# Changes to a nanobody against a bacterial sigma-70 factor

The target was a bacterial DNA-directed RNA polymerase sigma-70 factor.

Target sequence: MKQAEFVNTILPFKDRLYRIAKRYLVSTDEANDAVQEVFLKLWKNKKSLKKYRSAEAFAITMTKNYCLDRLKSKQASNLKIVHSNYQNRDNLEAKIEADDGVALVFKIMDSLPEQQKIILQLRDVEQFEFAEIAKMIDSNETAVRVALSRARKKVRDQMVKQYNYGIQ

Starting nanobody (both chains numbered sequentially): QVQLQESGGGLVQPGGSLRLSCAASGFTFSKAYMYWVRQAPEKGLEWVSTIMLSPSATYYKDSVKGRFTVSRDNAKNTLYLQMNSLKPEDAAQYYCAATTIDGYSRTTYRGQGTQVTVSS

Predicted structure:
Amino acid sequence: MKQAEFVNTILPFKDRLYRIAKRYLVSTDEANDAVQEVFLKLWKNKKSLKKYRSAEAFAITMTKNYCLDRLKSKQASNLKIVHSNYQNRDNLEAKIEADDGVALVFKIMDSLPEQQKIILQLRDVEQFEFAEIAKMIDSNETAVRVALSRARKKVRDQMVKQYNYGIQ
Amino acid sequence: QVQLQESGGGLVQPGGSLRLSCAASGFTFSKAYMYWVRQAPEKGLEWVSTIMLSPSATYYKDSVKGRFTVSRDNAKNTLYLQMNSLKPEDAAQYYCAATTIDGYSRTTYRGQGTQVTVSS
Repeated sequence: MKQAEFVNTILPFKDRLYRIAKRYLVSTDEANDAVQEVFLKLWKNKKSLKKYRSAEAFAITMTKNYCLDRLKSKQASNLKIVHSNYQNRDNLEAKIEADDGVALVFKIMDSLPEQQKIILQLRDVEQFEFAEIAKMIDSNETAVRVALSRARKKVRDQMVKQYNYGIQ
Repeated sequence: QVQLQESGGGLVQPGGSLRLSCAASGFTFSKAYMYWVRQAPEKGLEWVSTIMLSPSATYYKDSVKGRFTVSRDNAKNTLYLQMNSLKPEDAAQYYCAATTIDGYSRTTYRGQGTQVTVSS
């Protein structure tokens, strides 16, 4: 596979990879770095890319795995960094939450466990069909539907908690 | 260019129903996250309900859950709020809102509102 063919294959889903990475990593700079690293890994494995029926599904899986590994590394070193970043973001997001029903949903999505976060992102933001999502995460449609229902319930429960708390 | 035009408000008795509509133009409706907020005379803006790009991904303020249903028709560029079992505390100006996300930018639009009055 030539470099130009590779770029034409992956460029159409670059923004989607960015949105998924941003969901996990929150930082714009880290999300851009993640997409760039995934593209480098896809190039190194371009023979495998031809074996897959969906280059996009493969790239999404690589992005998810990269972000999860990145989060594990951050958790291992995280005691010194967390307080300054969270305090600034919490103040901004708290100011927005009172009447911004979309910002609140996205904030809560950012706090979900990884499996629920990716399923909710793929279905409710990226609008993949259940069969496609099941293939991306090595699952089945029934399990995806159950996990999605649980993820949506967690978002609903947290919106009630944060909204009621902010109103008091 | 962006326009959100609410309609369907009015006067209703307690326990009654109303259906609000919000006609949208000037942006790609199917790519917008939609929500309803309301404002009573003595209160600030209060979030009511959100619908994501997936029509089945809906969220509600606890006090309206089970009574209100948000829905969208992407073919008609219209957001709906079906309000059943209306209570005096639901009386407010209801605003439609749309959030578009383009890469790093988030833009939120809000309509002029429609009045809901609940009285016997």

All structures and effects on binding described here were predicted by computer rather than measured.

1. The first candidate made the change Lys31→Val in the binder's CDR1 loop. It was predicted to bind far worse than the starting design, which remained the incumbent, the best design so far and the basis for the next candidate. Lys31 had only grazed the target's Gln127, yet with valine the binder could not be placed reliably on the target. So faint a contact did not explain so large a loss.

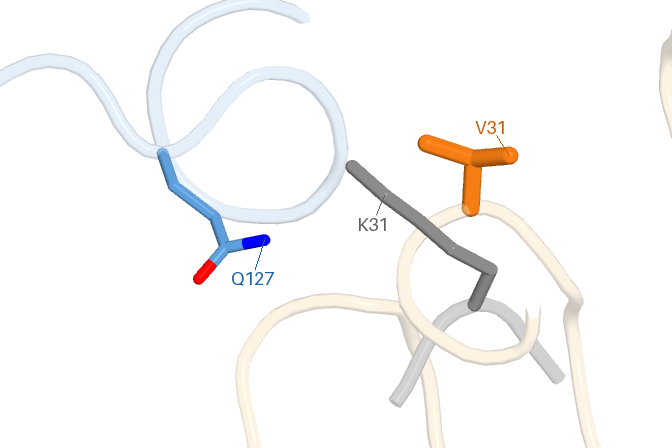
Lys31→Val near the target's Gln127, with the old side chain gray, the new one orange and the target residue blue. Dashes in these pictures mark polar contacts in a single prediction; the text follows the consensus of the predictions, so the two can differ.

2. Thr99→Met and Tyr104→Gly, both in CDR3, were compared as a pair with the incumbent, and the computed outcome was negative for binding. Methionine kept threonine's contact with the target's Val102 and also reached Phe106. Tyr104, however, had rested against the target's Tyr18 and hydrogen-bonded to Asn32, whereas glycine made no lasting contact. Removing that side chain probably cost more than methionine added.

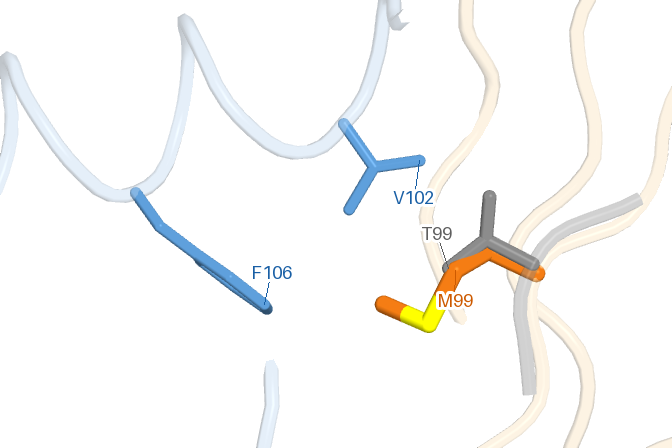
Thr99→Met beside the target's Val102 and Phe106.

3. After Thr50→Met and Ser54→His in CDR2, the binder was expected to hold the target more loosely than the incumbent did. Thr50 had hydrogen-bonded to the backbone of the target's Gly101, and Ser54 had sat against its Asp124. No dependable arrangement of the new complex emerged. Methionine lacks threonine's hydroxyl and both replacements are bulkier, so lost bonding or crowding could have been responsible.

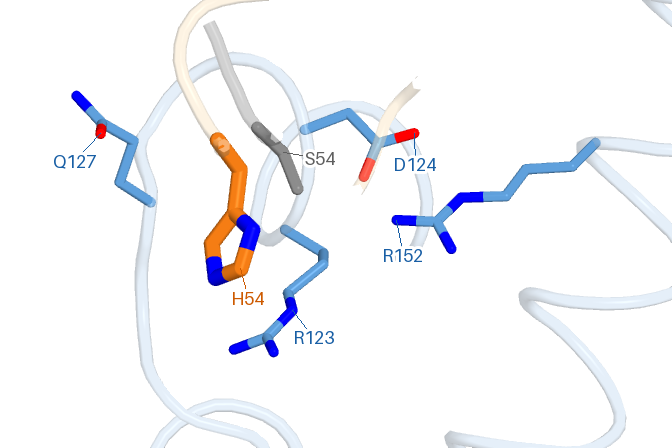
Ser54→His among the target's Arg123, Asp124, Gln127 and Arg152.

4. The binder bearing Ala57→Ser in CDR2 fell far short of the incumbent in predicted binding. Alanine's methyl group had lain against the target's Asp124, and with serine the binder's position became uncertain. An added hydroxyl can be costly to withdraw from water, which may have mattered here, but there were no reliable new contacts to confirm it.

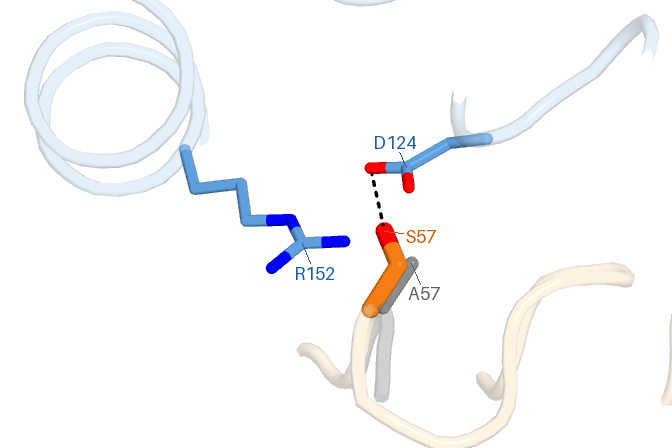
Ala57→Ser beside the target's Asp124 and Arg152.

5. A candidate combining Tyr33→Ile in CDR1 with Leu53→Pro and Ala57→Ser in CDR2 was predicted to associate less readily than the incumbent. The binder shifted on the target. Ile33 kept tyrosine's contact with the target's Phe106 but exchanged Val102 for Val105. Pro53 met the target's Val125 where leucine had met Gln127, and Ser57 hydrogen-bonded to its Asp124. Among other rearrangements, the binder's Trp47 lost touch with the target's Gly101. No single change could be blamed.

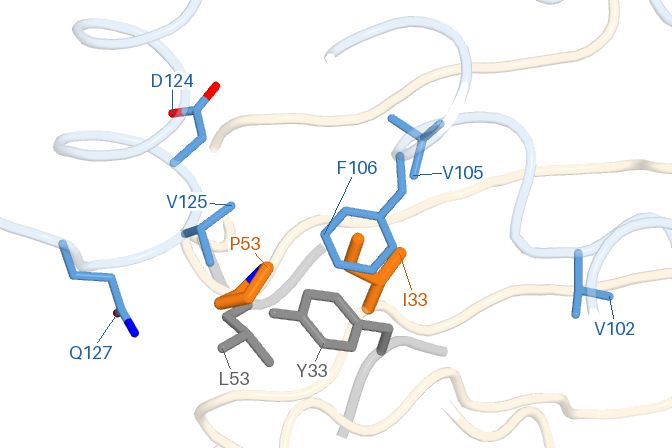
Tyr33→Ile and Leu53→Pro with the target's Val102, Val105, Phe106, Val125 and Gln127.

6. The next candidate carried Leu53→Gly, Ser54→Asn and Ser56→Gly in CDR2. It was predicted to bind far worse, with no trustworthy placement on the target. The original residues had respectively touched the target's Gln127, touched Asp124 and hydrogen-bonded to Arg152. Glycine removes a side chain and frees the backbone, so two close together may have left the loop too flexible.

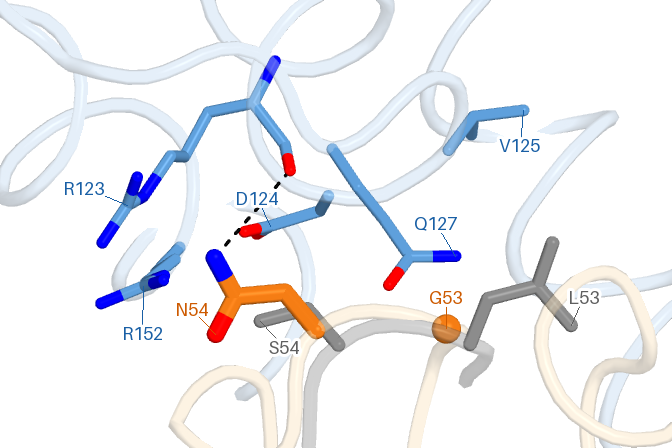
Leu53→Gly and Ser54→Asn near the target's Arg123, Asp124, Val125, Gln127 and Arg152.

7. For Leu53→Tyr alone, the computed effect on binding was strongly negative. Leucine had leaned on the target's Gln127, while the tyrosine variant gave no convincing complex. A long, rigid aromatic side chain may have fitted poorly at this point in CDR2. The starting design was still the incumbent.

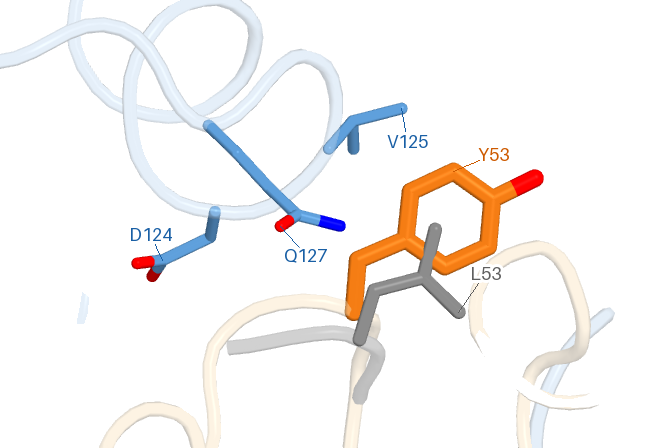
Leu53→Tyr beside the target's Asp124, Val125 and Gln127.

8. After Tyr33→Phe in CDR1, the binder was predicted to hold the target more tightly, and this candidate became the incumbent. The ring kept its contacts with the target's Val102 and Phe106 and added Val125, although the binder's Lys61 lost contact with the target's Tyr163. Phenylalanine is tyrosine without the hydroxyl, so the likely explanation was that these three hydrophobic neighbours suited a wholly nonpolar ring.

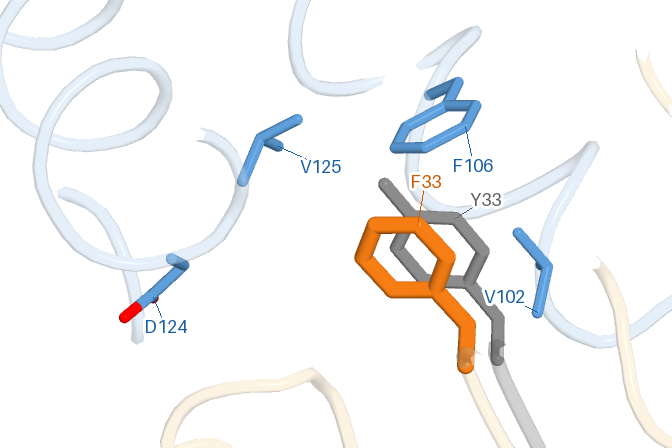
Tyr33→Phe among the target's Val102, Phe106, Asp124 and Val125.

9. The binder bearing Leu53→Pro and Tyr104→Leu, added to Phe33, outperformed the incumbent in predicted binding, and both changes were carried forward. Proline touched the target's Val125 and Gln127, as leucine had in the incumbent. Next to it, Ser54 lost a hydrogen bond to the target's Arg152 but gained a backbone-to-backbone one with Asp124, suggesting that proline favored a useful loop shape. Leu104 gave up tyrosine's hydrogen bond to the target's Asn32, kept Tyr18 and added Lys22. The binder's Ser30 and Ile101 also engaged the target's Gln127 and Arg19, respectively. Neither change was tested alone, so the credit belonged to the pair.

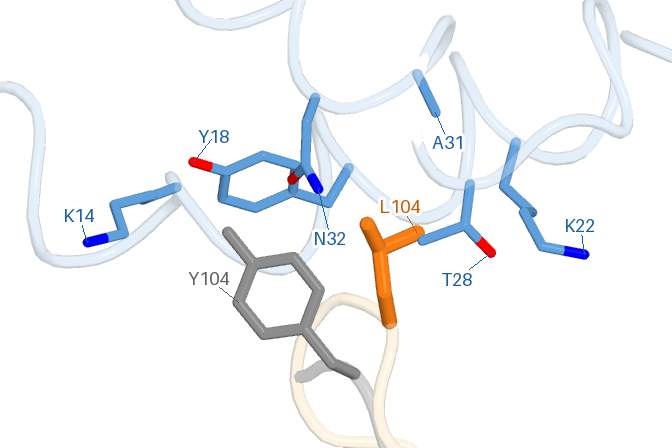
Tyr104→Leu with the target's Tyr18, Lys22, Thr28 and Asn32.

10. With Ser54→Arg in CDR2 and Gly103→Leu in CDR3, the binder was expected to associate much less readily than the incumbent. Ser54 had shared a backbone hydrogen bond with the target's Asp124, and Gly103 had just brushed its Asp15, Tyr18 and Arg19. No well-defined complex was predicted. Arginine may have been repelled by the target's nearby Arg123 and Arg152, or leucine may have disturbed a turn that needed glycine.

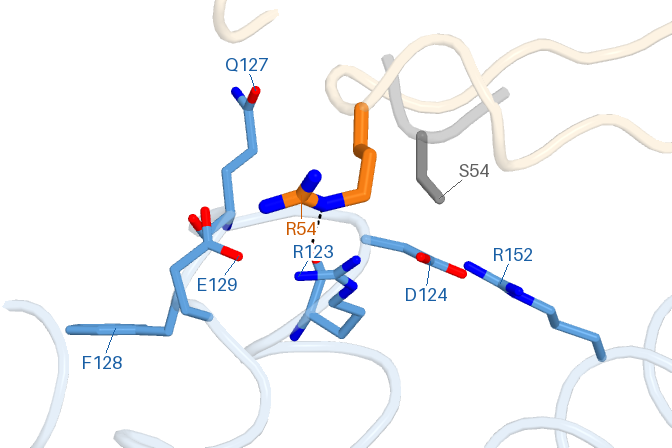
Ser54→Arg near the target's Arg123, Asp124, Gln127 and Arg152.

11. This candidate combined Ser54→Ile, Gly103→Ala and Leu104→Trp, and it was predicted to bind worse. Ile54 preserved the backbone bond to the target's Asp124 and added contacts with Arg123 and Gln127. Neither Ala103 nor Trp104 engaged the target consistently, so leucine's contacts with the target's Tyr18 and Lys22 disappeared. The binder also moved, breaking the hydrogen bond from its Thr50 to the target's Gly101. These losses apparently outweighed the extra packing.

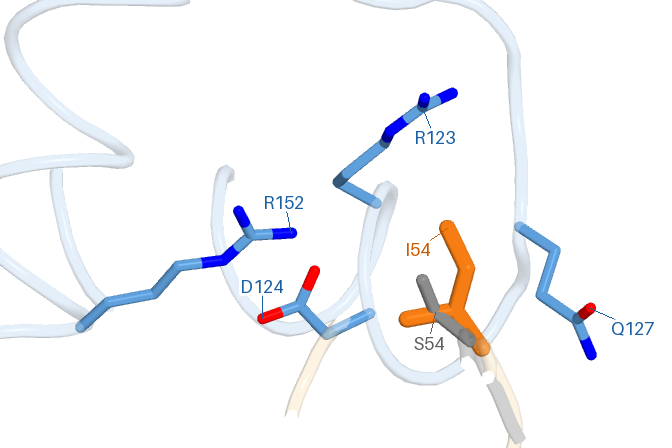
Ser54→Ile among the target's Arg123, Asp124, Gln127 and Arg152.

12. Set against the incumbent, Pro53→Lys in CDR2 with Arg106→Val in CDR3 had a strongly negative computed effect on binding. Lysine kept proline's contacts and hydrogen-bonded to the backbone of the target's Val125, while valine lost arginine's contact with the target's Ala103. The binder shifted, and backbone hydrogen bonds from its Trp47 and Ser54 to the target's Tyr163 and Asp124 were lost. The new bond seemed poor compensation for disruption across the interface.

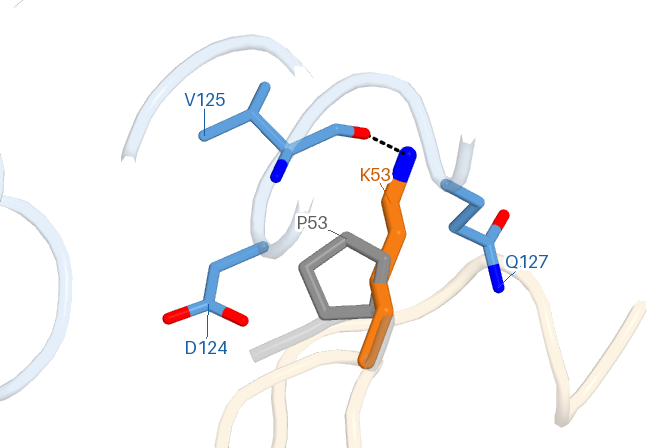
Pro53→Lys beside the target's Asp124, Val125 and Gln127.

13. After Ser54→Arg and Ala57→Lys in CDR2 and Ile101→Thr in CDR3, the modelled hold on the target was far looser than the incumbent's. Arg54 formed a salt bridge with the target's Asp124 but lay close to Arg123 and Arg152, and Lys57 also approached that same Arg152. Thr101 kept isoleucine's packing but lost its backbone hydrogen bond to the target's Arg19. Repulsion between positive charges plausibly contributed to the accompanying shift, which pulled the binder's Phe33 and Tyr35 out of contacts with the target's Asp100 to Val102 stretch.

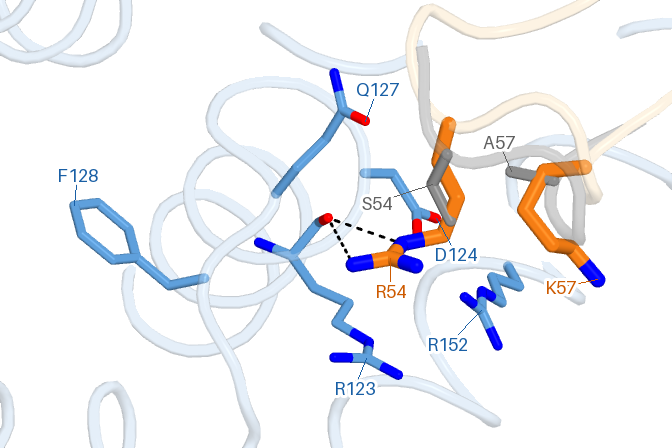
Ser54→Arg and Ala57→Lys with the target's Arg123, Asp124, Gln127 and Arg152.

14. The binder bearing Ser54→Glu and Ala57→Glu underperformed the incumbent by a wide margin in predicted binding. Glu57 traded alanine's contact with the target's Asp124 for salt bridges to Arg152 and Arg156. Glu54 kept the backbone bond to that aspartate but put a like charge beside it. Again the binder moved, with Phe33 leaving the target's Val102 and Tyr35 leaving its Asp100 and Gly101. The longer side chains may have been accommodated only at the expense of that packing.

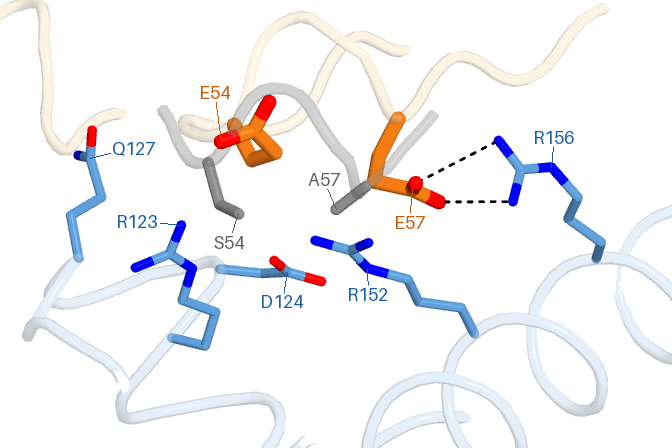
Ser54→Glu and Ala57→Glu with the target's Arg123, Asp124, Arg152 and Arg156.

15. A candidate with Ser54→Asp and Ser56→Gly in CDR2 and Thr99→Val in CDR3 was predicted to associate more readily than the incumbent, and all three changes were kept. Asp54 formed salt bridges with the target's Arg123 and Arg152 and retained the backbone bond to Asp124, despite their shared negative charge. Gly56 gave up serine's hydrogen bond to the target's Arg152, while Val99 stayed against its Val102. The binder's Pro53 replaced Ser30 as a backbone hydrogen-bond partner for the target's Gln127. The salt bridges offered a plausible explanation, though no change was isolated.

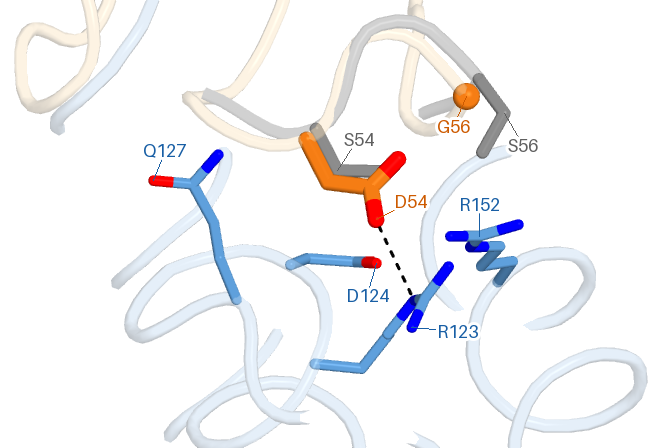
Ser54→Asp and Ser56→Gly among the target's Arg123, Asp124, Gln127 and Arg152.

Candidate 15 was the best overall and was predicted to bind far better than the starting design, with a confidently modelled interface. It carried Tyr33→Phe, Leu53→Pro, Ser54→Asp, Ser56→Gly, Thr99→Val and Tyr104→Leu.

Final sequence: QVQLQESGGGLVQPGGSLRLSCAASGFTFSKAFMYWVRQAPEKGLEWVSTIMPDPGATYYKDSVKGRFTVSRDNAKNTLYLQMNSLKPEDAAQYYCAAVTIDGLSRTTYRGQGTQVTVSS

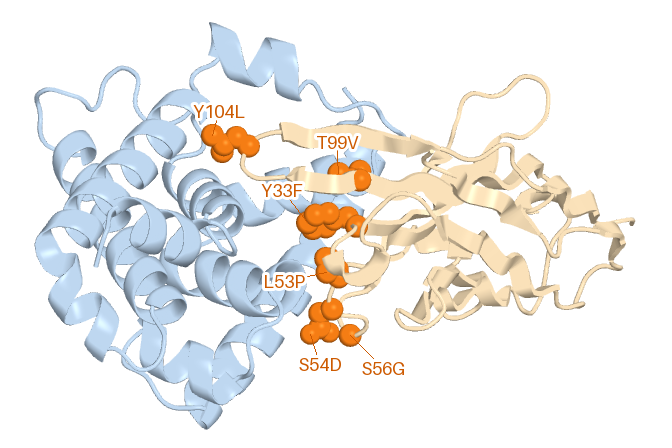
The whole final complex, with the target pale blue, the binder pale orange and the side chains that differ from the start shown as orange spheres.

The predictions favored a largely hydrophobic centre, with the binder's Phe33, Met52, Val99 and Ile101 covering the target's Val102, Val105, Phe106 and Val125. A nonpolar ring at position 33 was the only gain traced to a single change. Alongside, the binder's aromatic Tyr35 and Trp47 and hydrogen-bonding Thr50 held the target's loop around Gly101, while its Tyr59 lay on the target helix bearing Val155 and Met159.

In combination, the predictions also favored proline at binder position 53, a short acidic side chain at 54 facing the target's arginines, glycine at 56, and leucine at 104 against the target's Tyr18 and Lys22. They supported keeping the binder's Lys31 and Ala57 and avoiding tyrosine at 53. Less directly, they argued against bulky or positive residues at 54 and 57, glycine or tryptophan at 104, and new contacts that came at the price of shifting the rest of the binder.